Designing a minibinder against the USG-1 protein homolog

Target, the USG-1 protein homolog (usg) of Azotobacter vinelandii: MSPAIDIAIVGATGTVGAAIVEILEERDFPVGQLHLLASPASAGKSVSFKGRNLRVKSIEAFDFAQVRLVFFAAGQAVTRQYASQARAAGCMLVDLSGALPLQQAPRVVAEVNPQVLEKLEAPCQVTSPASQVVALALALAPLRPLVRWRHLGVTACLPVSSLGREGVAELARQTTELLNGRPPKPRFFDRQIAFNLLGRVGDSDTAGHTGLERRLVEESRQVLDAPELKISVTCLMAPVFFGDSLSLAVQASQAIDPSAVRAALERAPGLELIEPDDCPTVIGDAVGQDVAYVGRVRTGVDDACELDLWIASDNVRKGSALNAVQLAELLIKQGR

Starting binder, 97 residues: SEDQVWELFYRALRIWFIAFRLMRQGDKEGAIKKLEEAKKIFEEIKRLNPDDPEIKELVKKIDELIEEVKRGDPNALEKVEELLTELFEILYELMES

Predicted structure:
Amino acid sequence: MSPAIDIAIVGATGTVGAAIVEILEERDFPVGQLHLLASPASAGKSVSFKGRNLRVKSIEAFDFAQVRLVFFAAGQAVTRQYASQARAAGCMLVDLSGALPLQQAPRVVAEVNPQVLEKLEAPCQVTSPASQVVALALALAPLRPLVRWRHLGVTACLPVSSLGREGVAELARQTTELLNGRPPKPRFFDRQIAFNLLGRVGDSDTAGHTGLERRLVEESRQVLDAPELKISVTCLMAPVFFGDSLSLAVQASQAIDPSAVRAALERAPGLELIEPDDCPTVIGDAVGQDVAYVGRVRTGVDDACELDLWIASDNVRKGSALNAVQLAELLIKQGR
Amino acid sequence: SEDQVWELFYRALRIWFIAFRLMRQGDKEGAIKKLEEAKKIFEEIKRLNPDDPEIKELVKKIDELIEEVKRGDPNALEKVEELLTELFEILYELMES
């Protein structure tokens, strides 16, 4: 039985922070004192945990010496502002924002590269990667030993919840406007998202790539231990409330055996392989689940060296909060 | 506050989609559990908006839906979809105020 550990959750009132609280309770994580932190505007709210009501505190006055473990489940700016204080106080950090450098806080998916945690010096800093990287790594890591990869193509269909409450609110509002015969009035997006697709998420740099697309490339290379892998990423915003959907195209140097691929996926931890004549969906399969779903596994139309597959995954649960809690569980088991 | 109501609504919407999936899969017990969780959240939204008759009616309709799921009513899935439209309309009104 692991000893209880005092924990702070930064961003506790957001979607992912709330999911962390829920998962800590569900998994009976050995929580000592639990401190829920948010902006001053959100302070004072109550959150239930194990039958007790916990009051959300302002992060501005919080003394990180009170806790051993901090989850950073707010935006990148918040992590940048407070991570040094938490580290200086001796806290282990699990960052979900991606603000910490890859070398300082390596990206870890619990089922894929947990051995990275064994090499960290205390106090440990680790990042749960972008939810899309969690999903693709779960599917691709089991396939790494089968063939030498030359290129990975990723199309990631993001739900509006990936942008938080404002994105969800606008999809709901625009849908209601259109169904009631009213013209949609974009407020959060720069155009209509209801019944549409937006082929870019965030601003592009001068080379035409968004920060998220570059993040997916960098994090995927680290998690898959494939620094030389060439990766092409397009992130689009889909008119979907919850769940990541990904199209993956792997180009290998040799012909791929689909039955060997399916056998590897059947055994893969954190992953559920859908029946060959079906396709996973975020609503039908993935939302609320602890695994990512993979299907449509096939070689290329005219290229036995190409493998194509589809993933559906819960961006909030498995892709974010659950992986983060799993990382904390692994750190505790190591006596950290 | 508006932020509190929106946050509660966001949580309820996510739970609603999970209940929807469970109903399609024929998992009555799981669906009832999730619908009861959603109801608790809408009761909190009602508490924060005590003068709004549409929120009161929605909570009543959720109770009715839970009973229909318990008794195996074949139309329960369509009623979940109808209530989703009402959820969006309430959200729209709250955000316009």

The target site includes a helix running through Arg165, Ala169, Ala172 and Arg173, a loop bearing Phe241 and Phe242, and another loop from Ile283 to Gln289. All structures and binding effects here are computed, and only experiments could confirm them. Each variant modifies the running best, initially the starting binder, which has no reliable placement on the target.

What happens with I45F in binder helix 2 and D52N in a loop?

Prediction: The standing is essentially unchanged, and neither swap is kept. Neither new side chain finds a stable target contact.

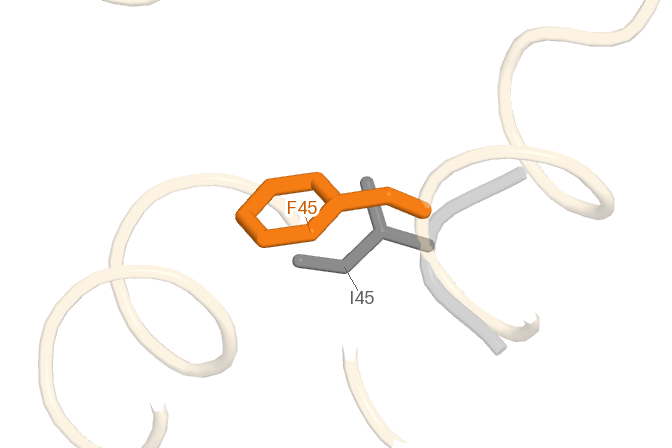
I45F has no target residue near enough to draw; close-ups show old side chains in gray, new ones in orange and target residues in blue. Each close-up shows one of several predicted models, with close polar atoms joined by dashes; the text goes by what most predictions agree on, which may be fewer bonds.

How does the still unplaced binder respond to W6L in helix 1 and I90L in helix 4?

Prediction: The modelled interface improves greatly, and both swaps are kept. Leu6 rests against target Arg165, while Leu90 has no lasting partner. Leucine may fit where tryptophan was too bulky, though either swap could be responsible.

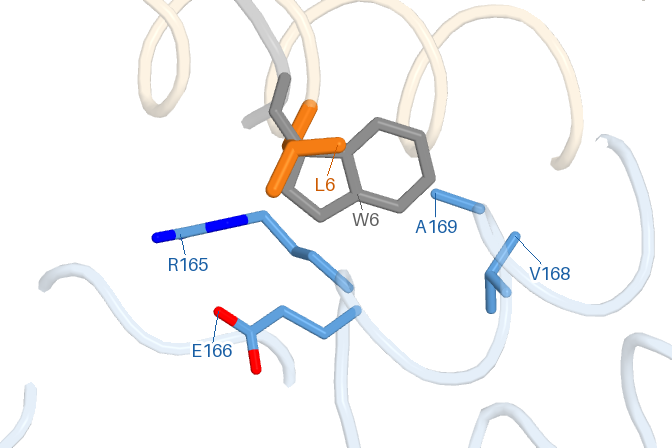
W6L beside target Arg165, Glu166, Val168 and Ala169.

Binder Arg21, in helix 1, touches target Gly284, Asp285 and Gln289 and hydrogen-bonds to the backbone of Asp285 and Val287. What does R21N do?

Prediction: The modelled interaction gets slightly weaker, so arginine stays. Asn21 touches target Gly284 and bonds to the backbone of Ile283 and Val287. Elsewhere, helix 1 gains contacts while helix 4 loses some, suggesting that the shorter side chain shifts the binder.

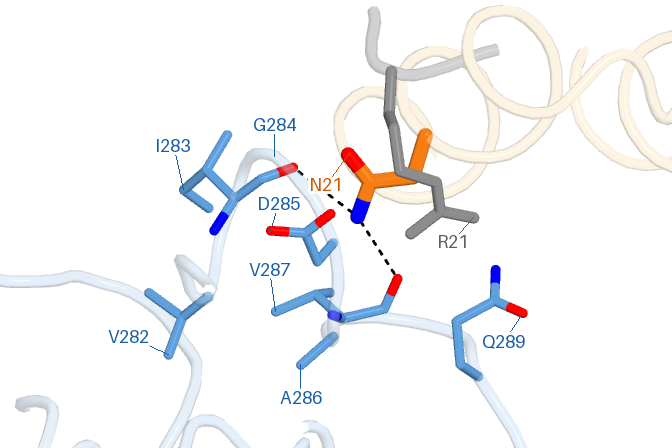
R21N at the target loop around Ile283, Asp285 and Val287.

What if L6M alters the binder's contact with target Arg165, alongside N49D and D51S at loop positions without target partners?

Prediction: This variant underperforms badly in silico and is dropped. It has no reliable placement, so contacts cannot identify the cause.

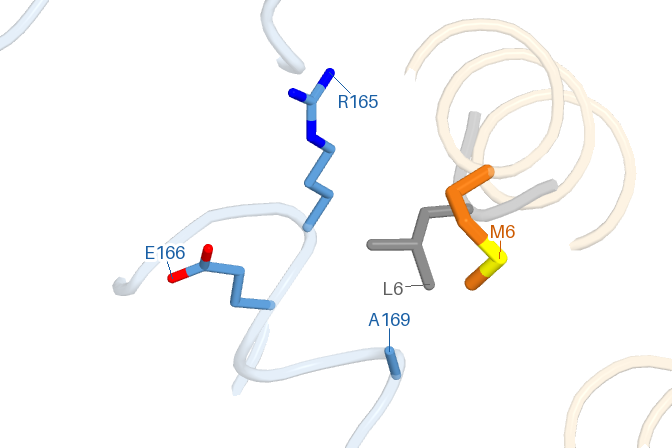
L6M near target Arg165, Glu166 and Ala169.

Neither binder Ala12, in helix 1, nor Asn49 steadily touches the target. Do A12F and N49D matter?

Prediction: The pair is expected to hurt and is set aside. Neither new residue engages the target, but binder Phe88 loses target Thr175 and binder Tyr92 loses its hydrogen bond to target Arg182. The effect may be indirect.

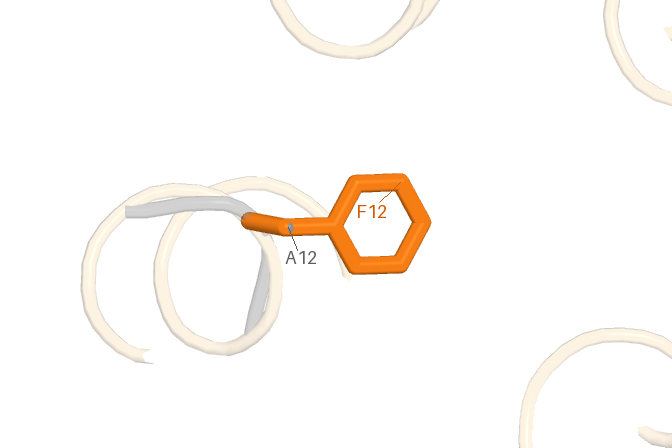
A12F, with no target residue in drawing range.

What follows from L6M, at the contact with target Arg165, plus L83F and L90I at helix 4 positions lacking target contacts?

Prediction: The modelled interface deteriorates sharply, and the running best stands. No dependable placement remains. Disturbed packing within the binder is possible, but no single swap can be blamed.

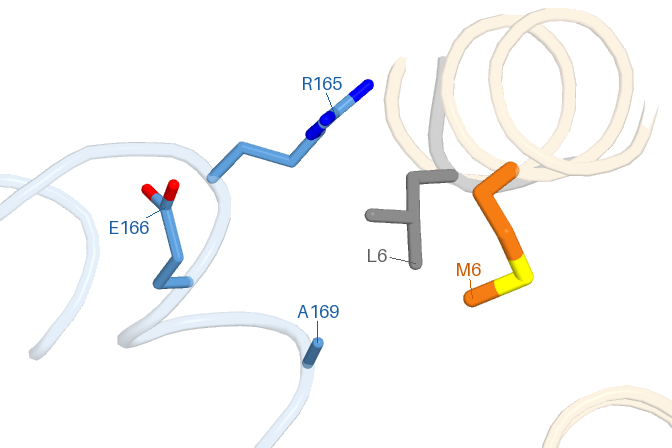
L6M with target Arg165, Glu166 and Ala169.

Binder Leu91, in helix 4, lies against target Ala169. How does L91F fare with A12F, at a position without a target partner?

Prediction: The variant outperforms the running best in silico and replaces it. Phe91 still meets Ala169, Phe12 has no steady contact, and binder Tyr92 gains a hydrogen bond to target Glu177. A broad ring may cover the small alanine better, although L91F is not tested alone.

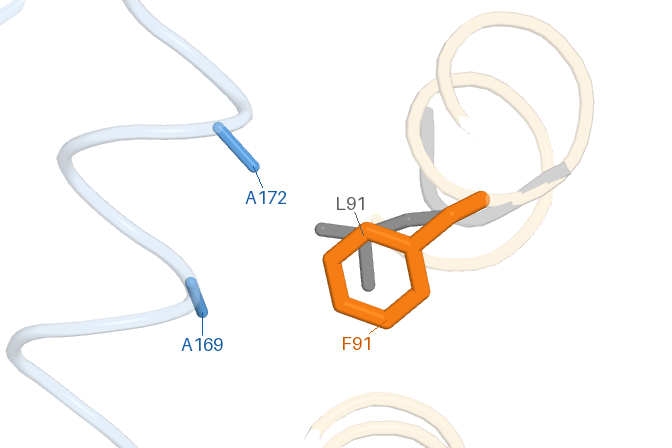
L91F beside target Ala169 and Ala172.

Binder Phe88, also in helix 4, leans on target Phe241. What comes of F88S?

Prediction: The modelled interaction gets much weaker, so phenylalanine remains. Ser88 holds no target contact, and binder Glu89 loses its hydrogen bond to target Asn180. Small, polar serine probably cannot replace the packing between two aromatic rings.

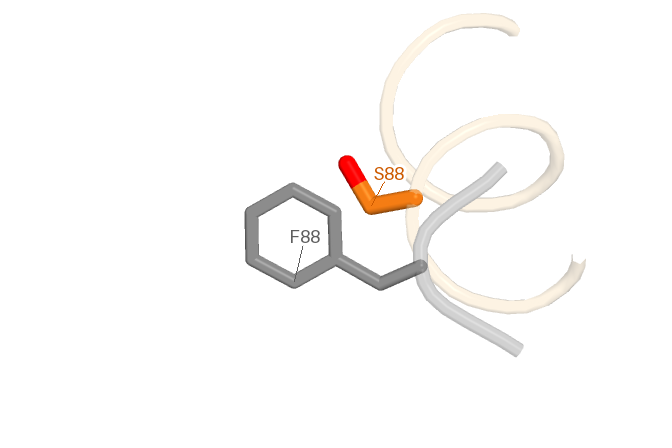
F88S, with the old binder overlaid on the new pose and no target residue close enough to show.

Binder Met95, in helix 4, touches target Ala169 and Arg173. What about M95E, with V5L and D52N at positions without target contacts?

Prediction: The result is about level, and nothing is carried forward. Glu95 forms a salt bridge with Arg173, perhaps offsetting the lost methionine packing. Leu5 and Asn52 remain unengaged.

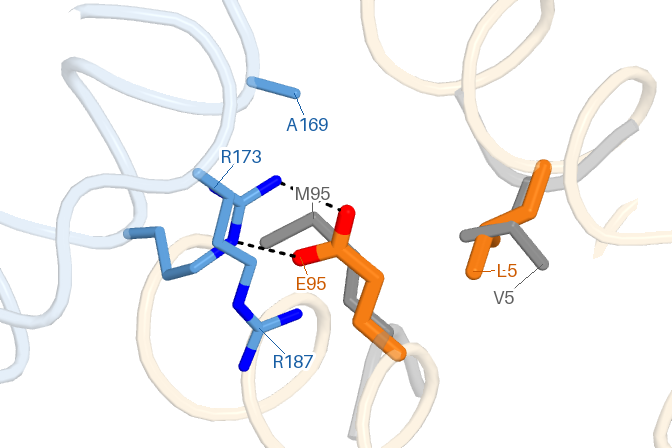
M95E and V5L with target Ala169, Arg173 and Arg187.

In binder helix 1, Gln4 has no steady partner and Glu7 lies against target Arg165. What do Q4E and E7M bring?

Prediction: The pair is superior by the score and joins the running best. Met7 reaches target Thr15 as well as Arg165, while Glu4 makes no stable contact. A flexible nonpolar chain may suit threonine's methyl group and arginine's carbon stem, though Glu4 could also contribute.

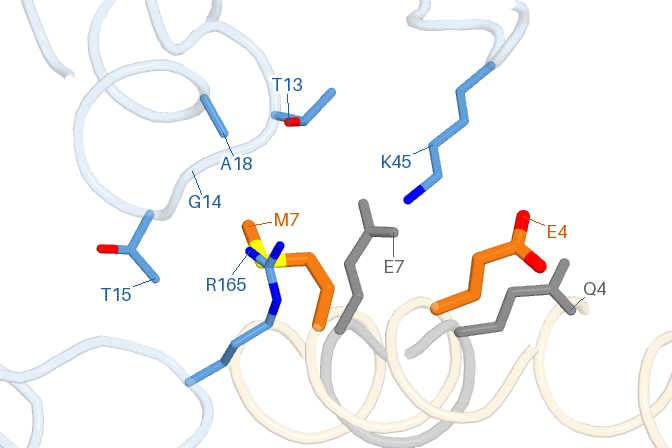
E7M and Q4E with target Thr15, Lys45 and Arg165.

Binder Met95 now rests on target Arg173. How does the bulkier M95W compare?

Prediction: The modelled interface holds about steady, and methionine stays. Trp95 spreads across target Ala169, Ala172 and Arg173, so wider contact does not necessarily bring a gain.

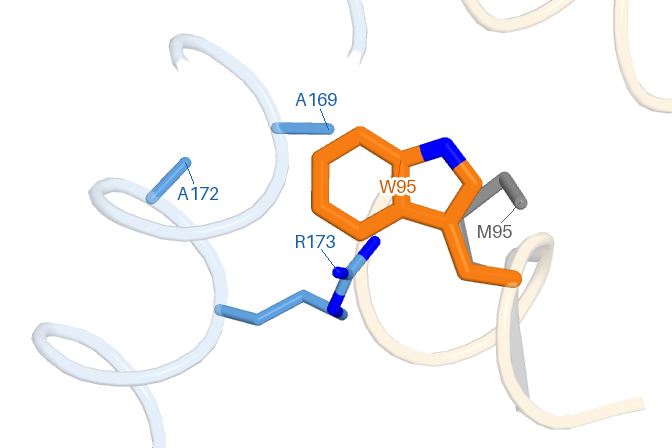
M95W next to target Ala169, Ala172 and Arg173.

With binder Leu6 touching target Arg165 and Asp52 unengaged, what is the effect of L6M and D52N?

Prediction: Little changes in silico, and neither is adopted. Met6 touches target Arg165, Glu166 and Ala169, while the binder loses contacts with target Gly288 and Gln289. Methionine is tolerated here, so its earlier setbacks probably depended on accompanying swaps or the surrounding sequence.

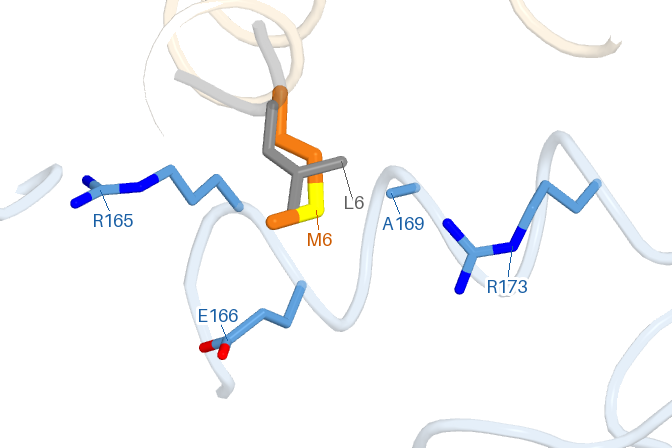
L6M among target Arg165, Glu166, Ala169 and Arg173.

What do N49D and D51S do by themselves, in a binder loop without steady target contacts?

Prediction: They are roughly neutral and are left out. Both positions stay off the interface, which may explain why moving the negative charge matters little.

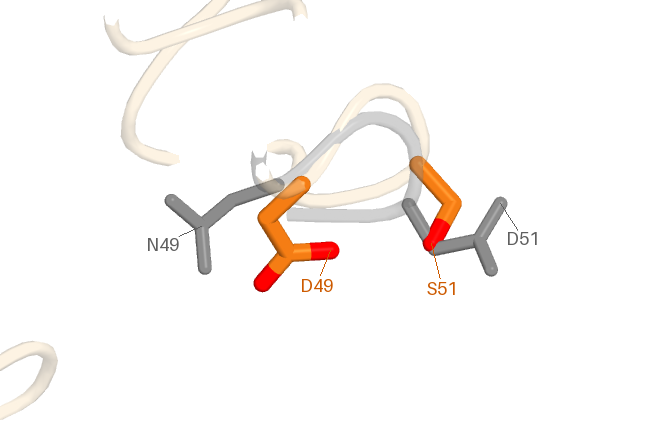
N49D and D51S, with no target residue near enough to appear.

Binder Val5, in helix 1, has no lasting target partner. What does V5L do alone?

Prediction: It is expected to help slightly and is kept. Leu5 has no steady partner either, so the contacts leave this gain unexplained.

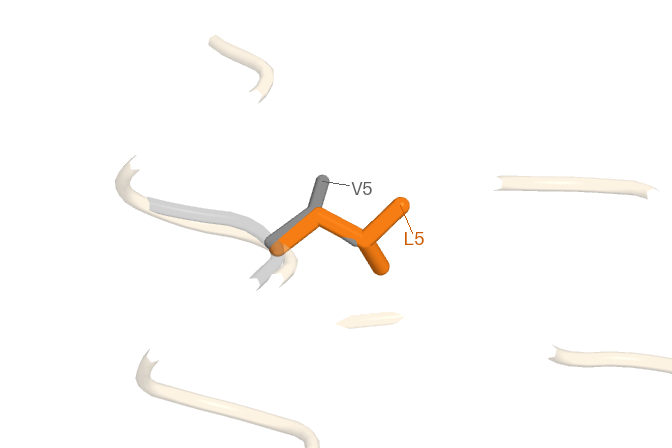
V5L, with no target residue within drawing distance.

Binder Asp3 forms salt bridges with target Lys45 and Arg165. Binder Leu6 and Met7 also touch Arg165, plus target Glu166 and Thr15, respectively. What results from D3W, L6Y and M7D?

Prediction: The variant roughly ties with the running best, which stays. Trp3 meets target Thr13, Lys45 and Arg165, Tyr6 meets target Glu166 and Ala169, and Asp7 takes over the salt bridge to Arg165. These contacts may balance those given up here and in helix 4.

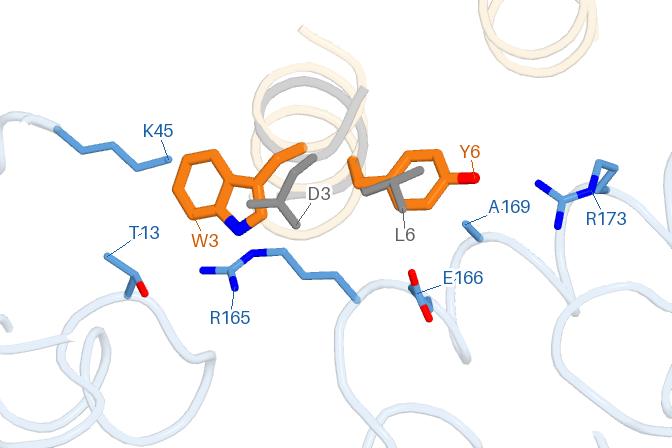
L6Y and D3W with target Thr13, Lys45, Arg165, Glu166 and Ala169.

The overall best carries Q4E, V5L, W6L, E7M, A12F, I90L and L91F. It far outperforms the start in silico and has a confidently predicted interface.

Final binder: SEDELLMLFYRFLRIWFIAFRLMRQGDKEGAIKKLEEAKKIFEEIKRLNPDDPEIKELVKKIDELIEEVKRGDPNALEKVEELLTELFELFYELMES

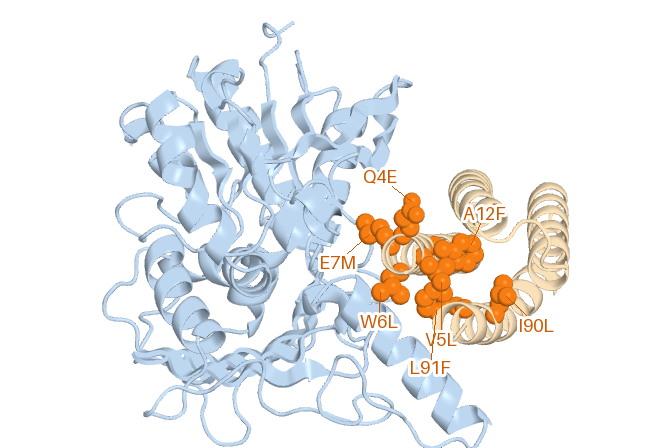
The final complex, with the target pale blue, the binder pale orange and side chains that differ from the start as orange spheres.

The predictions favor a binder that presents a nonpolar, largely aromatic face from helices 1 and 4. Binder Tyr10, Leu13, Phe17 and Phe88 cover the target's Phe241 and Phe242 patch, while binder Phe9, Phe91, Tyr92 and Met95 lie along the target helix. Around target Arg165, binder Leu6 and Met7 supply packing and Asp3 a salt bridge, although another mix of nonpolar and acidic residues does about as well.

Polar contacts complete the modelled interface: binder Arg14 with target Asp314, binder Glu89 with target Asn180, binder Glu96 with target Arg187, and binder Arg21 with the backbone of target Asp285 and Val287. The predictions argue strongly against trading the ring at binder position 88 for serine, and mildly against shortening Arg21 to asparagine. They show no benefit from extra bulk at position 95, and they favor checking swaps in combination, even away from the interface.